Scientist: The target is a DUF2087 domain-containing protein from Gammaproteobacteria: MTALEEAEDLLRKLLRPGRLQGFPSHPDRRDTVLAVAAGALMRRHPYGEKEINELLIDWLKSVRARIDHVTLRRRMVDCGFLKRTRDGSRYLLNYGRVAGVLGDPAPRVDAGVILANARHRTTRT

The starting nanobody, numbered sequentially like the target, is: QVQLQESGGGLVQAGGSLRLSCAASGSDISFNPMGWYRQAPGKQREFVAISGITITLYAGSVKGRFTISRDNAKNTVYLQMNSLEPEDTAVYYCNVDLLGREYWGQGTQVTVSA

Predicted complex (target, then binder):
């Protein structure tokens, strides 16, 4: 099973209730969720704070999460999926960290599609 | 493999308009960010505009003058450049960001004369 297939399987389980209810406590599962969220970013774009916030807000909506975007952003920084400049003005995707979780070359995982399939109770293999 | 081909560059007088096109061939790219960067002589390549998955972004220096649009049926992104200024003179590069892979076009020259 590829890293992509493993991440998709985990997301199907986490999204089965019809929403992302919270961050998994287990580090491997937490890292998978954060890597998938980070995969919504463009690899080489230095995001301003407003830009990254808008993107994360939209990602959280796509998985119907009740987690606020500041919490998600902080987790992504703390767990190494985002790099922050010293003055906090810019954010960059840490591709190496994402690839460590999802495989290299890392695929872009569409969590919104996974949620849509879970709500229809359709299994795709 | 994705191949990107830019077109539409050229010489134009200040105040004029150009429309750049970037056609992608190869793998399905419909859910991935595509956009434009530019590099003037002696300067670093800089962001111009990106048609992302959920948001569209513009560099501050081009807001209101440039418009990015996308035709997923043709796997093509466009940059409509209006009110061109000499400072817009650069090689314009198309980019697609597949996360684990990224692709760049060869570039198309835009020259804006005073």
């Amino acid at each position: 099973m590829t890293a992509l297939e493993e991440a998709e399987d985990l997301l199907r389980k986490l999204l089965r209730p019809g929403r992302l209810q919270g961050f998994p406590s287990h580090p491997d599962r937490r890292d998978t969720v954060l890597a998938v969220a980070a995969g919504a970013l463009m690899r080489r774009h230095p995001y301003g704070e407003k830009e990254i916030n808008e993107l994360l807000i939209d990602w959280l909506k796509s998985v119907r999460a009740r987690i606020d975007h500041v919490t998600l952003r902080r987790r992504m920084v703390d767990c190494g999926f985002l790099k922050r400049t010293r003055d906090g003005s810019r954010y960059l995707l840490n591709y190496g960290r994402v690839a460590g979780v999802l495989g290299d070359p890392a695929p872009r995982v569409d969590a919104g599609v996974i949620l849509a399939n879970a709500r229809h109770r359709t299994t795709r293999t | 493999q994705v191949q990107l081909q830019e077109s539409g560059g050229g010489l134009v007088q200040a105040g004029g308009s150009l429309r750049l096109s970037c056609a992608a061939s190869g793998s399905d790219i419909s859910f991935n960010p595509m956009g434009w960067y530019r590099q003037a002589p002696g300067k670093q390549r800089e962001f111009v505009a990106i048609s992302g998955i959920t948001i569209t972004l513009y560099a501050g220096s081009v807001k209101g003058r440039f418009t990015i649009s996308r035709d997923n049926a043709k796997n093509t992104v466009y940059l409509q450049m209006n009110s061109l200024e000499p400072e817009d003179t650069a090689v314009y590069y198309c980019n697609v960001d597949l996360l684990g892979r990224e692709y760049w076009g060869q570039g198309t020259q835009v020259t804006v004369s005073a």

All structures and binding changes here are computed predictions, not measurements.

The first trial changes the binder's leucine 57 to histidine and arginine 101 to isoleucine. How does it fare?

Colleague: It ranks far lower. In the parent sequence, Leu57 in CDR2 rests against the target's His45 and Glu51, and Arg101 in CDR3 against its Pro105. The variant has no reliable predicted binding mode, and either substitution could be responsible.

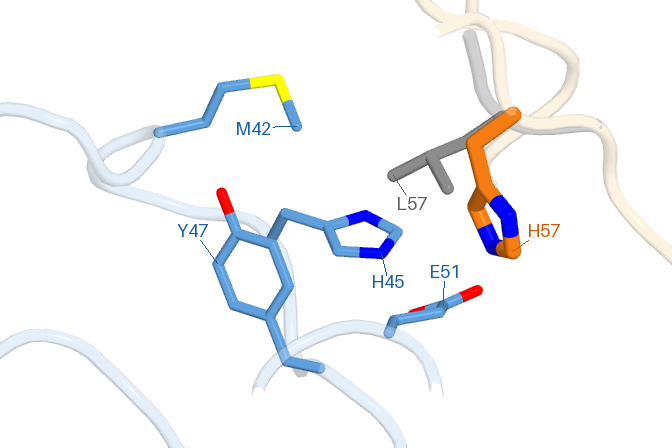
Leucine 57 to histidine, overlaid on the parent's pose near His45 and Glu51, with the old side chain gray, the new one orange and target residues blue. Dashes in these pictures mark polar contacts in a single prediction; the text follows the consensus of the predictions, so the two can differ.

Scientist: What about proline 33 to aspartate, in CDR1?

Colleague: Predicted affinity decreases sharply. Pro33 lies against the target's Met42 and Arg108, while the aspartate variant cannot be placed with confidence. A negative charge might seem to suit arginine, but it probably sits poorly beside methionine, and proline's backbone rigidity is lost too.

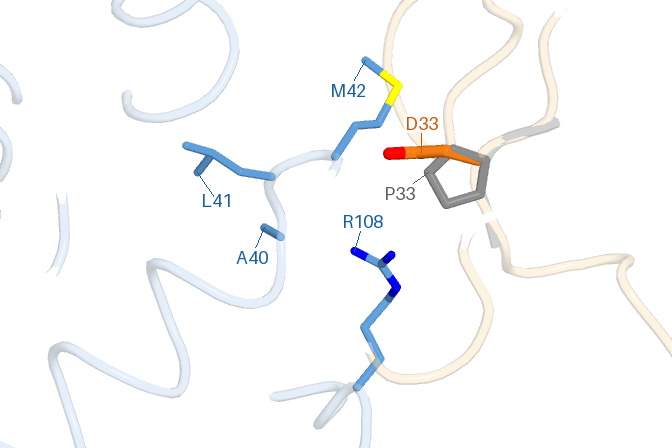
Proline 33 to aspartate, overlaid on the parent's pose near the target's Met42 and Arg108.

Scientist: And asparagine 32 to glutamine with leucine 99 to glutamine?

Colleague: The pair ranks much lower, with no dependable pose. The binder's Asn32 hydrogen-bonds to the target's Arg108. Leu99 nestles among the target's Gly39, Tyr95, Ala106 and Arg108, and its backbone bonds to Arg43. A polar amide may suit that niche badly, though the two effects cannot be separated.

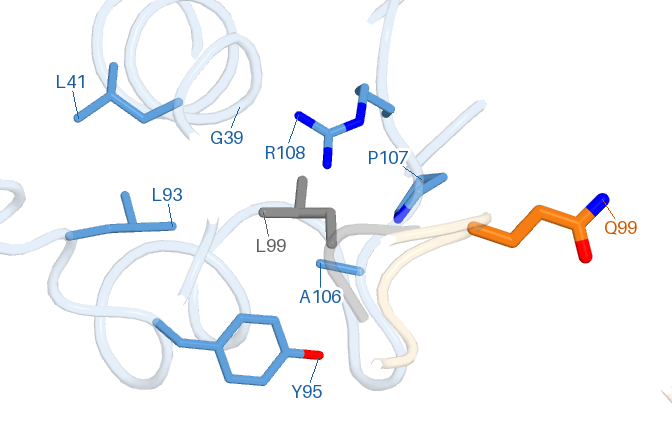
Leucine 99 to glutamine, overlaid on the parent's pose near the target's Gly39, Tyr95 and Ala106.

Scientist: Next is isoleucine 50 to valine with glutamate 102 to leucine.

Colleague: This is expected to reduce affinity greatly, and no convincing complex emerges. Ile50 in CDR2 touches the target's Met42, and Glu102 in CDR3 forms a salt bridge with its Arg44. Valine has less reach and leucine has no charge, so either loss could matter.

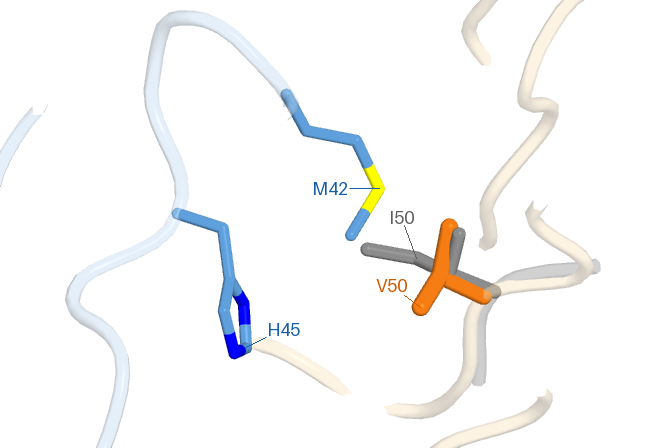
Isoleucine 50 to valine, overlaid on the parent's pose near the target's Met42 and His45.

Scientist: What happens with isoleucine 50 to methionine alone?

Colleague: It ranks far lower, and its placement is uncertain. Methionine is hydrophobic too, but longer, unbranched and more flexible. I infer that the contact with the target's Met42 depends on isoleucine's shape.

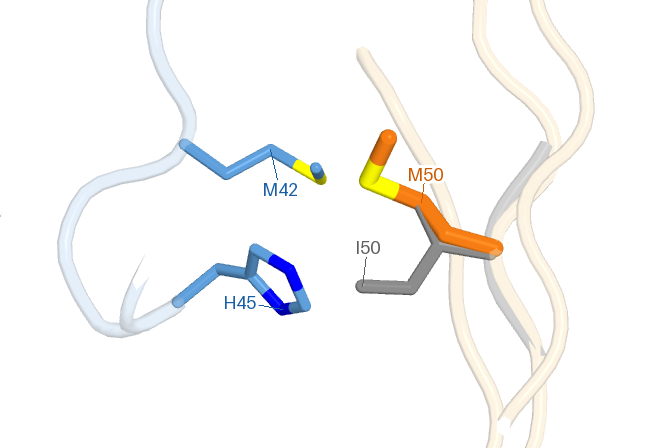
Isoleucine 50 to methionine, overlaid on the parent's pose near the target's Met42 and His45.

Scientist: How does leucine 99 to isoleucine do?

Colleague: Predicted affinity falls steeply, with no trustworthy pose. The side chain keeps its size but branches nearer the backbone. That could spoil the fit between the target's Gly39, Tyr95 and Ala106, or disturb the backbone bond to Arg43.

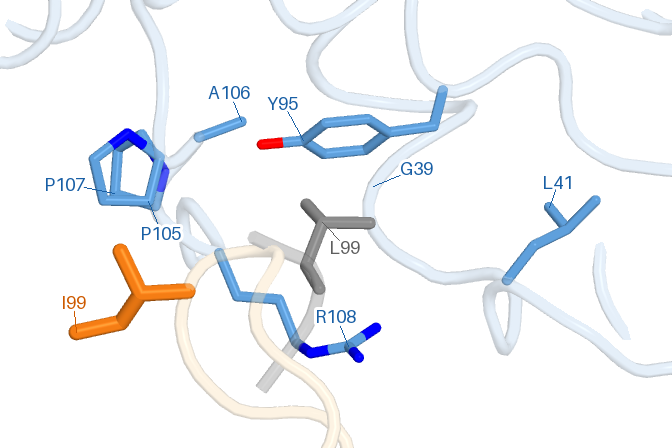
Leucine 99 to isoleucine, overlaid on the parent's pose near the target's Gly39, Tyr95 and Ala106.

Scientist: Now take phenylalanine 31 to tyrosine with glycine 100 to phenylalanine.

Colleague: The ranking is about the same, so the parent sequence stays. Either ring at position 31 only grazes the target's Arg108. Gly100 makes a backbone hydrogen bond with the target's Ala106, whereas Phe100 lies against Gly39, Arg43, Leu93, Tyr95, Ala106 and Arg108 and bonds through its backbone to Arg43 and Arg44.

Meanwhile, the binder's Leu99 loses its hold on Arg43 and Tyr95. In CDR2, Ile50 gains the target's His45, Ile55 gains Asp58, and Leu57 trades His45 for Tyr47. Gains and losses may cancel.

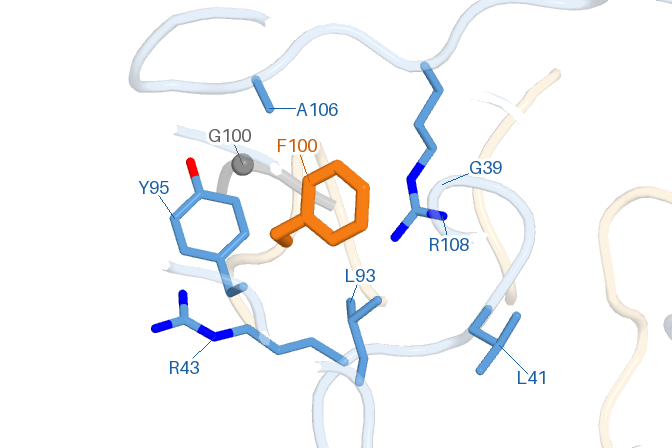
Glycine 100 to phenylalanine, with the target's Gly39, Arg43, Leu93 and Tyr95.

Scientist: What does isoleucine 53 to methionine do?

Colleague: Predicted affinity is essentially unchanged, and the substitution is not kept. Ile53 in CDR2 leans on the target's Arg108, while methionine only brushes Arg108 and Asp110. That contact apparently contributes little.

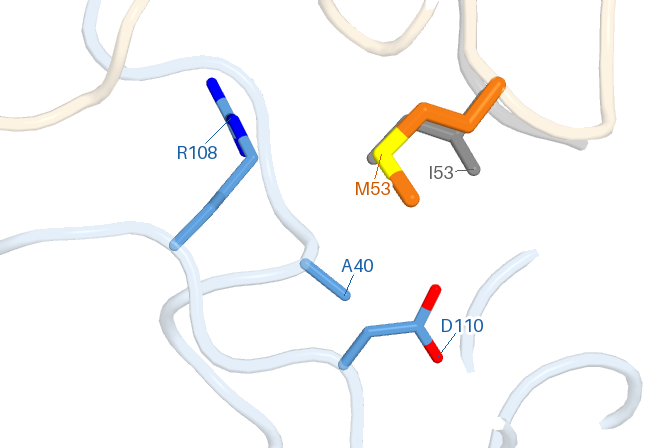
Isoleucine 53 to methionine, with the target's Arg108 and Asp110.

Scientist: And leucine 98 to aspartate, in CDR3?

Colleague: It ranks much lower, without a credible binding mode. Leu98 has only marginal contact with the target's Ala106 and Arg108, so the contacts don't explain a loss this large.

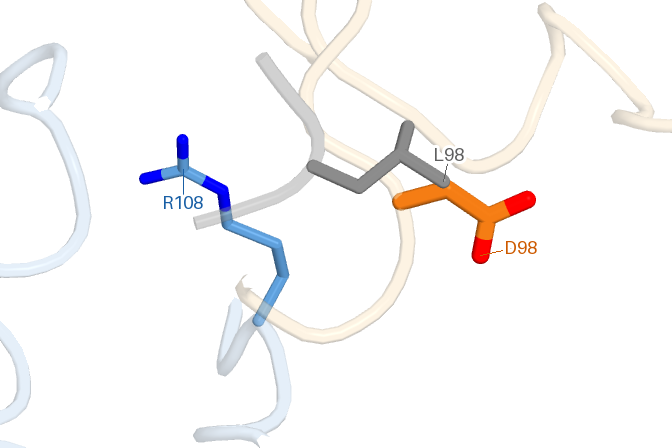
Leucine 98 to aspartate, with the target's Arg108.

Scientist: What about leucine 98 to tyrosine?

Colleague: That is also expected to reduce affinity severely, and the pose is again unresolved. Since both a small acid and a large aromatic fare badly, leucine may help shape CDR3, positioning its neighbors Asp97 and Leu99 against the target.

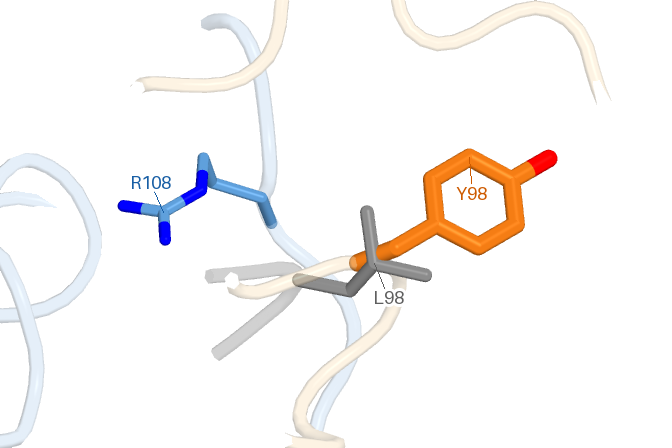
Leucine 98 to tyrosine, overlaid on the parent's pose near the target's Arg108.

Scientist: The next trial is threonine 54 to methionine.

Colleague: Predicted affinity decreases markedly. Thr54 in CDR2 sits against Asp58 on a target helix, and the variant has no well-defined pose. A short side chain with a hydroxyl plausibly suits that carboxylate better than a long nonpolar one.

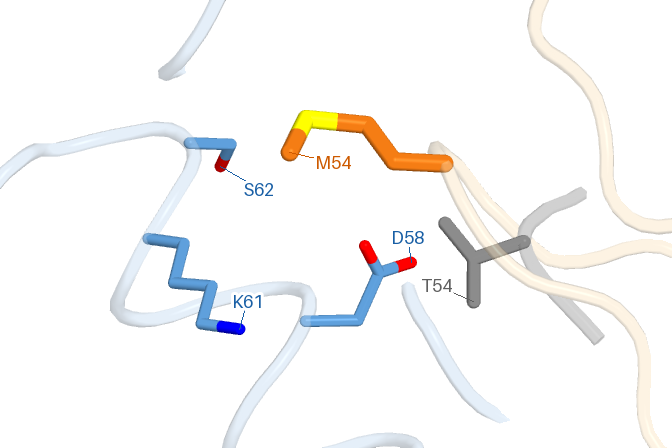
Threonine 54 to methionine, with the target's Asp58, Lys61 and Ser62.

Scientist: And next door, isoleucine 55 to alanine?

Colleague: It ranks higher and becomes the parent sequence. The binder's Ile55 only skims the target's Glu51, Leu55 and Asp58. Alanine settles against Asp58 and hydrogen-bonds to it through the backbone. The binder's Ile50 also gains the target's His45, while Leu57 moves from His45 to the target's Tyr47 and Leu55. Removing bulk seems to let CDR2 approach the helix more closely.

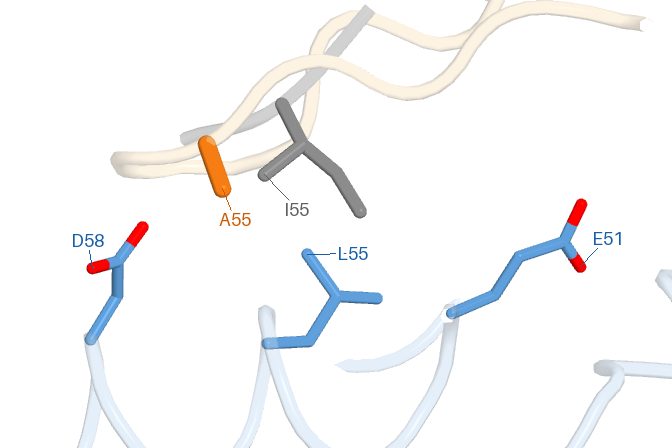
Isoleucine 55 to alanine, with the target's Glu51, Leu55 and Asp58.

Scientist: How about asparagine 32 to proline with asparagine 95 to leucine?

Colleague: Together they are expected to enhance affinity, and both join the parent sequence. Pro32 gives up asparagine's hydrogen bond to the target's Arg108 and meets it only lightly. In CDR3, Leu95 makes firm contact with the target's Met42, which Asn95 scarcely reaches. Leucine is a natural partner for methionine, and proline may stiffen CDR1, but neither can be credited alone.

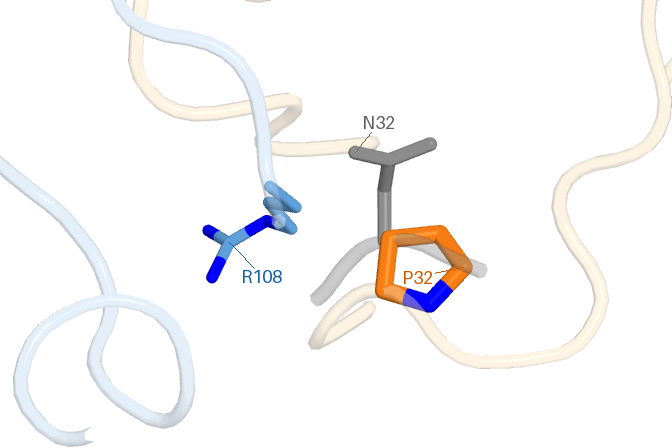
Asparagine 32 to proline, with the target's Arg108.

Scientist: Then comes phenylalanine 31 to asparagine with alanine 55 to threonine.

Colleague: This ranks far lower. Phe31 now lies against the target's Asp110, whereas Asn31 finds no stable partner. Ala55 touches the target's Glu54 and Asp58, with a backbone bond to Asp58, but threonine merely grazes Glu54. The binder's Ile53 and Thr54 also lose their backbone bonds to Asp58, and Ile53 no longer rests against it. CDR2 appears to come away from the helix.

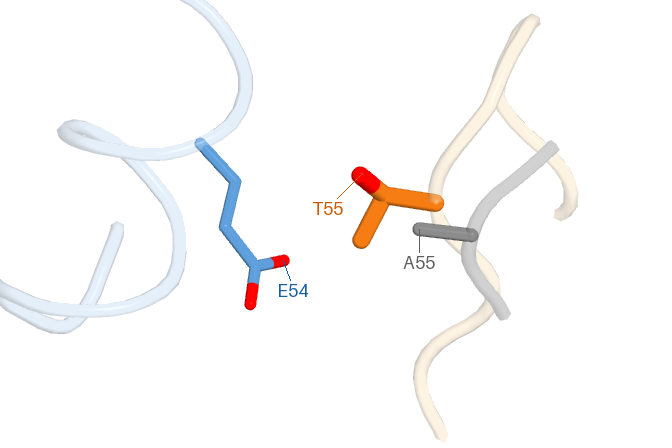
Alanine 55 to threonine, with the parent overlaid on the new pose near the target's Glu54.

Scientist: What of glycine 35 to aspartate?

Colleague: Predicted affinity drops heavily, and the complex cannot be modelled reliably. Gly35, at the end of CDR1, is just within reach of the target's Met42. Aspartate probably crowds this hydrophobic spot and buries a charge there.

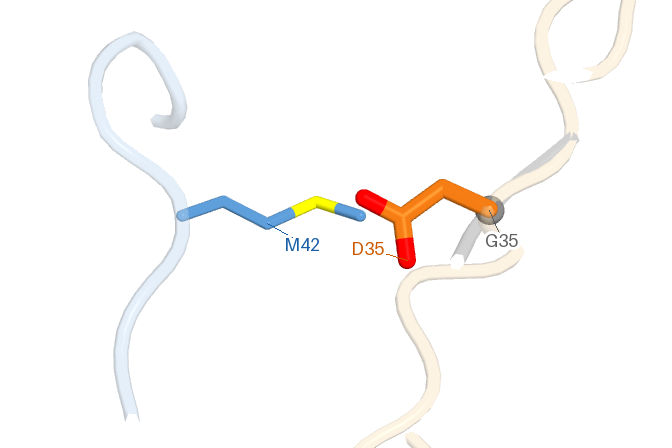
Glycine 35 to aspartate, overlaid on the parent's pose near the target's Met42.

Scientist: And phenylalanine 31 to asparagine by itself?

Colleague: It ranks about level with the parent sequence, which stays. Asparagine replaces the ring's contact with the target's Asp110 by a hydrogen bond to it. This points to Thr55 as the likely cause of the earlier pair's loss. Threonine, like isoleucine, branches next to the backbone, where there seems to be little room.

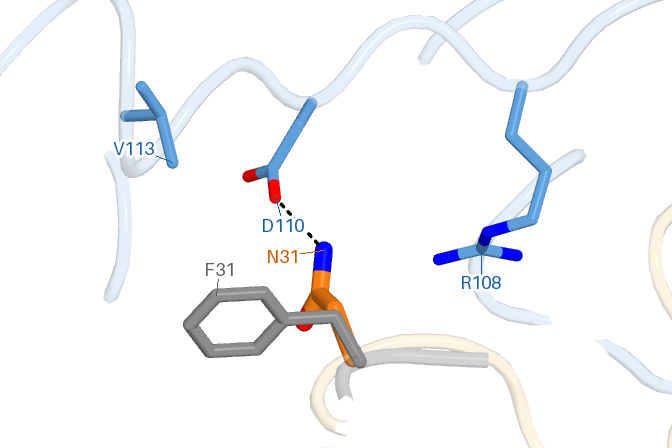
Phenylalanine 31 to asparagine, with the target's Arg108, Asp110 and Val113.

Scientist: What does methionine 34 to valine give?

Colleague: Predicted affinity increases, and the substitution is carried forward. Both residues make only slight contact with the target's Met42, so the contacts don't account for the gain. This position usually faces a nanobody's core, and valine might alter how CDR1 is supported.

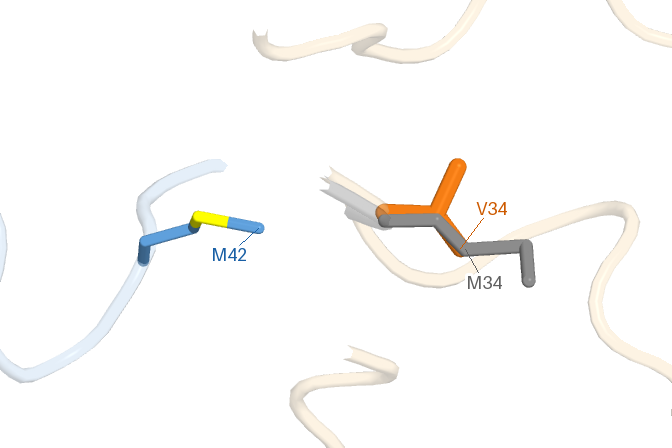
Methionine 34 to valine, with the target's Met42.

Scientist: Which design is best overall?

Colleague: The one combining isoleucine 55 to alanine, asparagine 32 to proline, asparagine 95 to leucine and methionine 34 to valine. It ranks far higher than the start and has a confidently predicted interface. Its sequence is: QVQLQESGGGLVQAGGSLRLSCAASGSDISFPPVGWYRQAPGKQREFVAISGITATLYAGSVKGRFTISRDNAKNTVYLQMNSLEPEDTAVYYCLVDLLGREYWGQGTQVTVSA

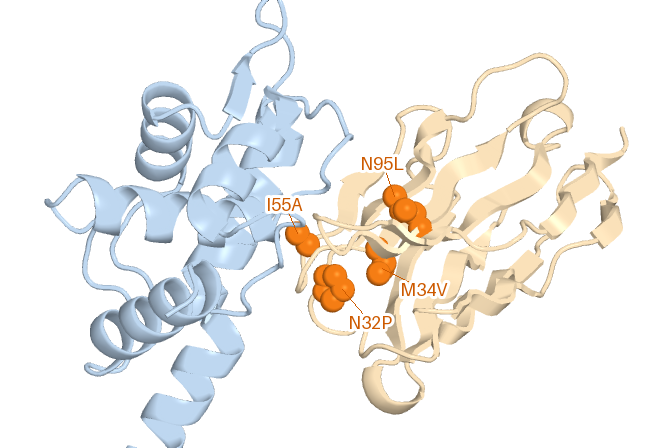
The final complex, with the target pale blue, the binder pale orange and side chains that differ from the start as orange spheres.

Scientist: So what does this target want from a binder?

Colleague: The predictions favor well-fitted, mostly nonpolar contacts around its Met42 loop. The binder's Pro33, Ile50 and Leu95 surround Met42, and Phe47 and Ile50 meet His45. The binder's Asp97 also touches Met42 and bonds to the Arg43 backbone, while Glu102 pairs with Arg44.

In CDR3, they favor leucine at 99, fitting among the target's Gly39, Leu93, Tyr95 and Ala106, and leucine at 98 beside it. In CDR2, they favor threonine at 54 and a small alanine at 55, so that the backbone of residues 53 to 55 can bond to the target's Asp58, with Leu57 lying against Tyr47 and the helix. Valine is preferred to methionine at 34, while positions 31, 53 and 100 tolerate the changes tried.

The things to avoid are aspartate at binder positions 33 and 35, a long side chain at 54, branching at 55, and replacing Leu98, Leu99 or Ile50. At those last two positions, even a similar hydrophobic residue is predicted to cost much of the affinity.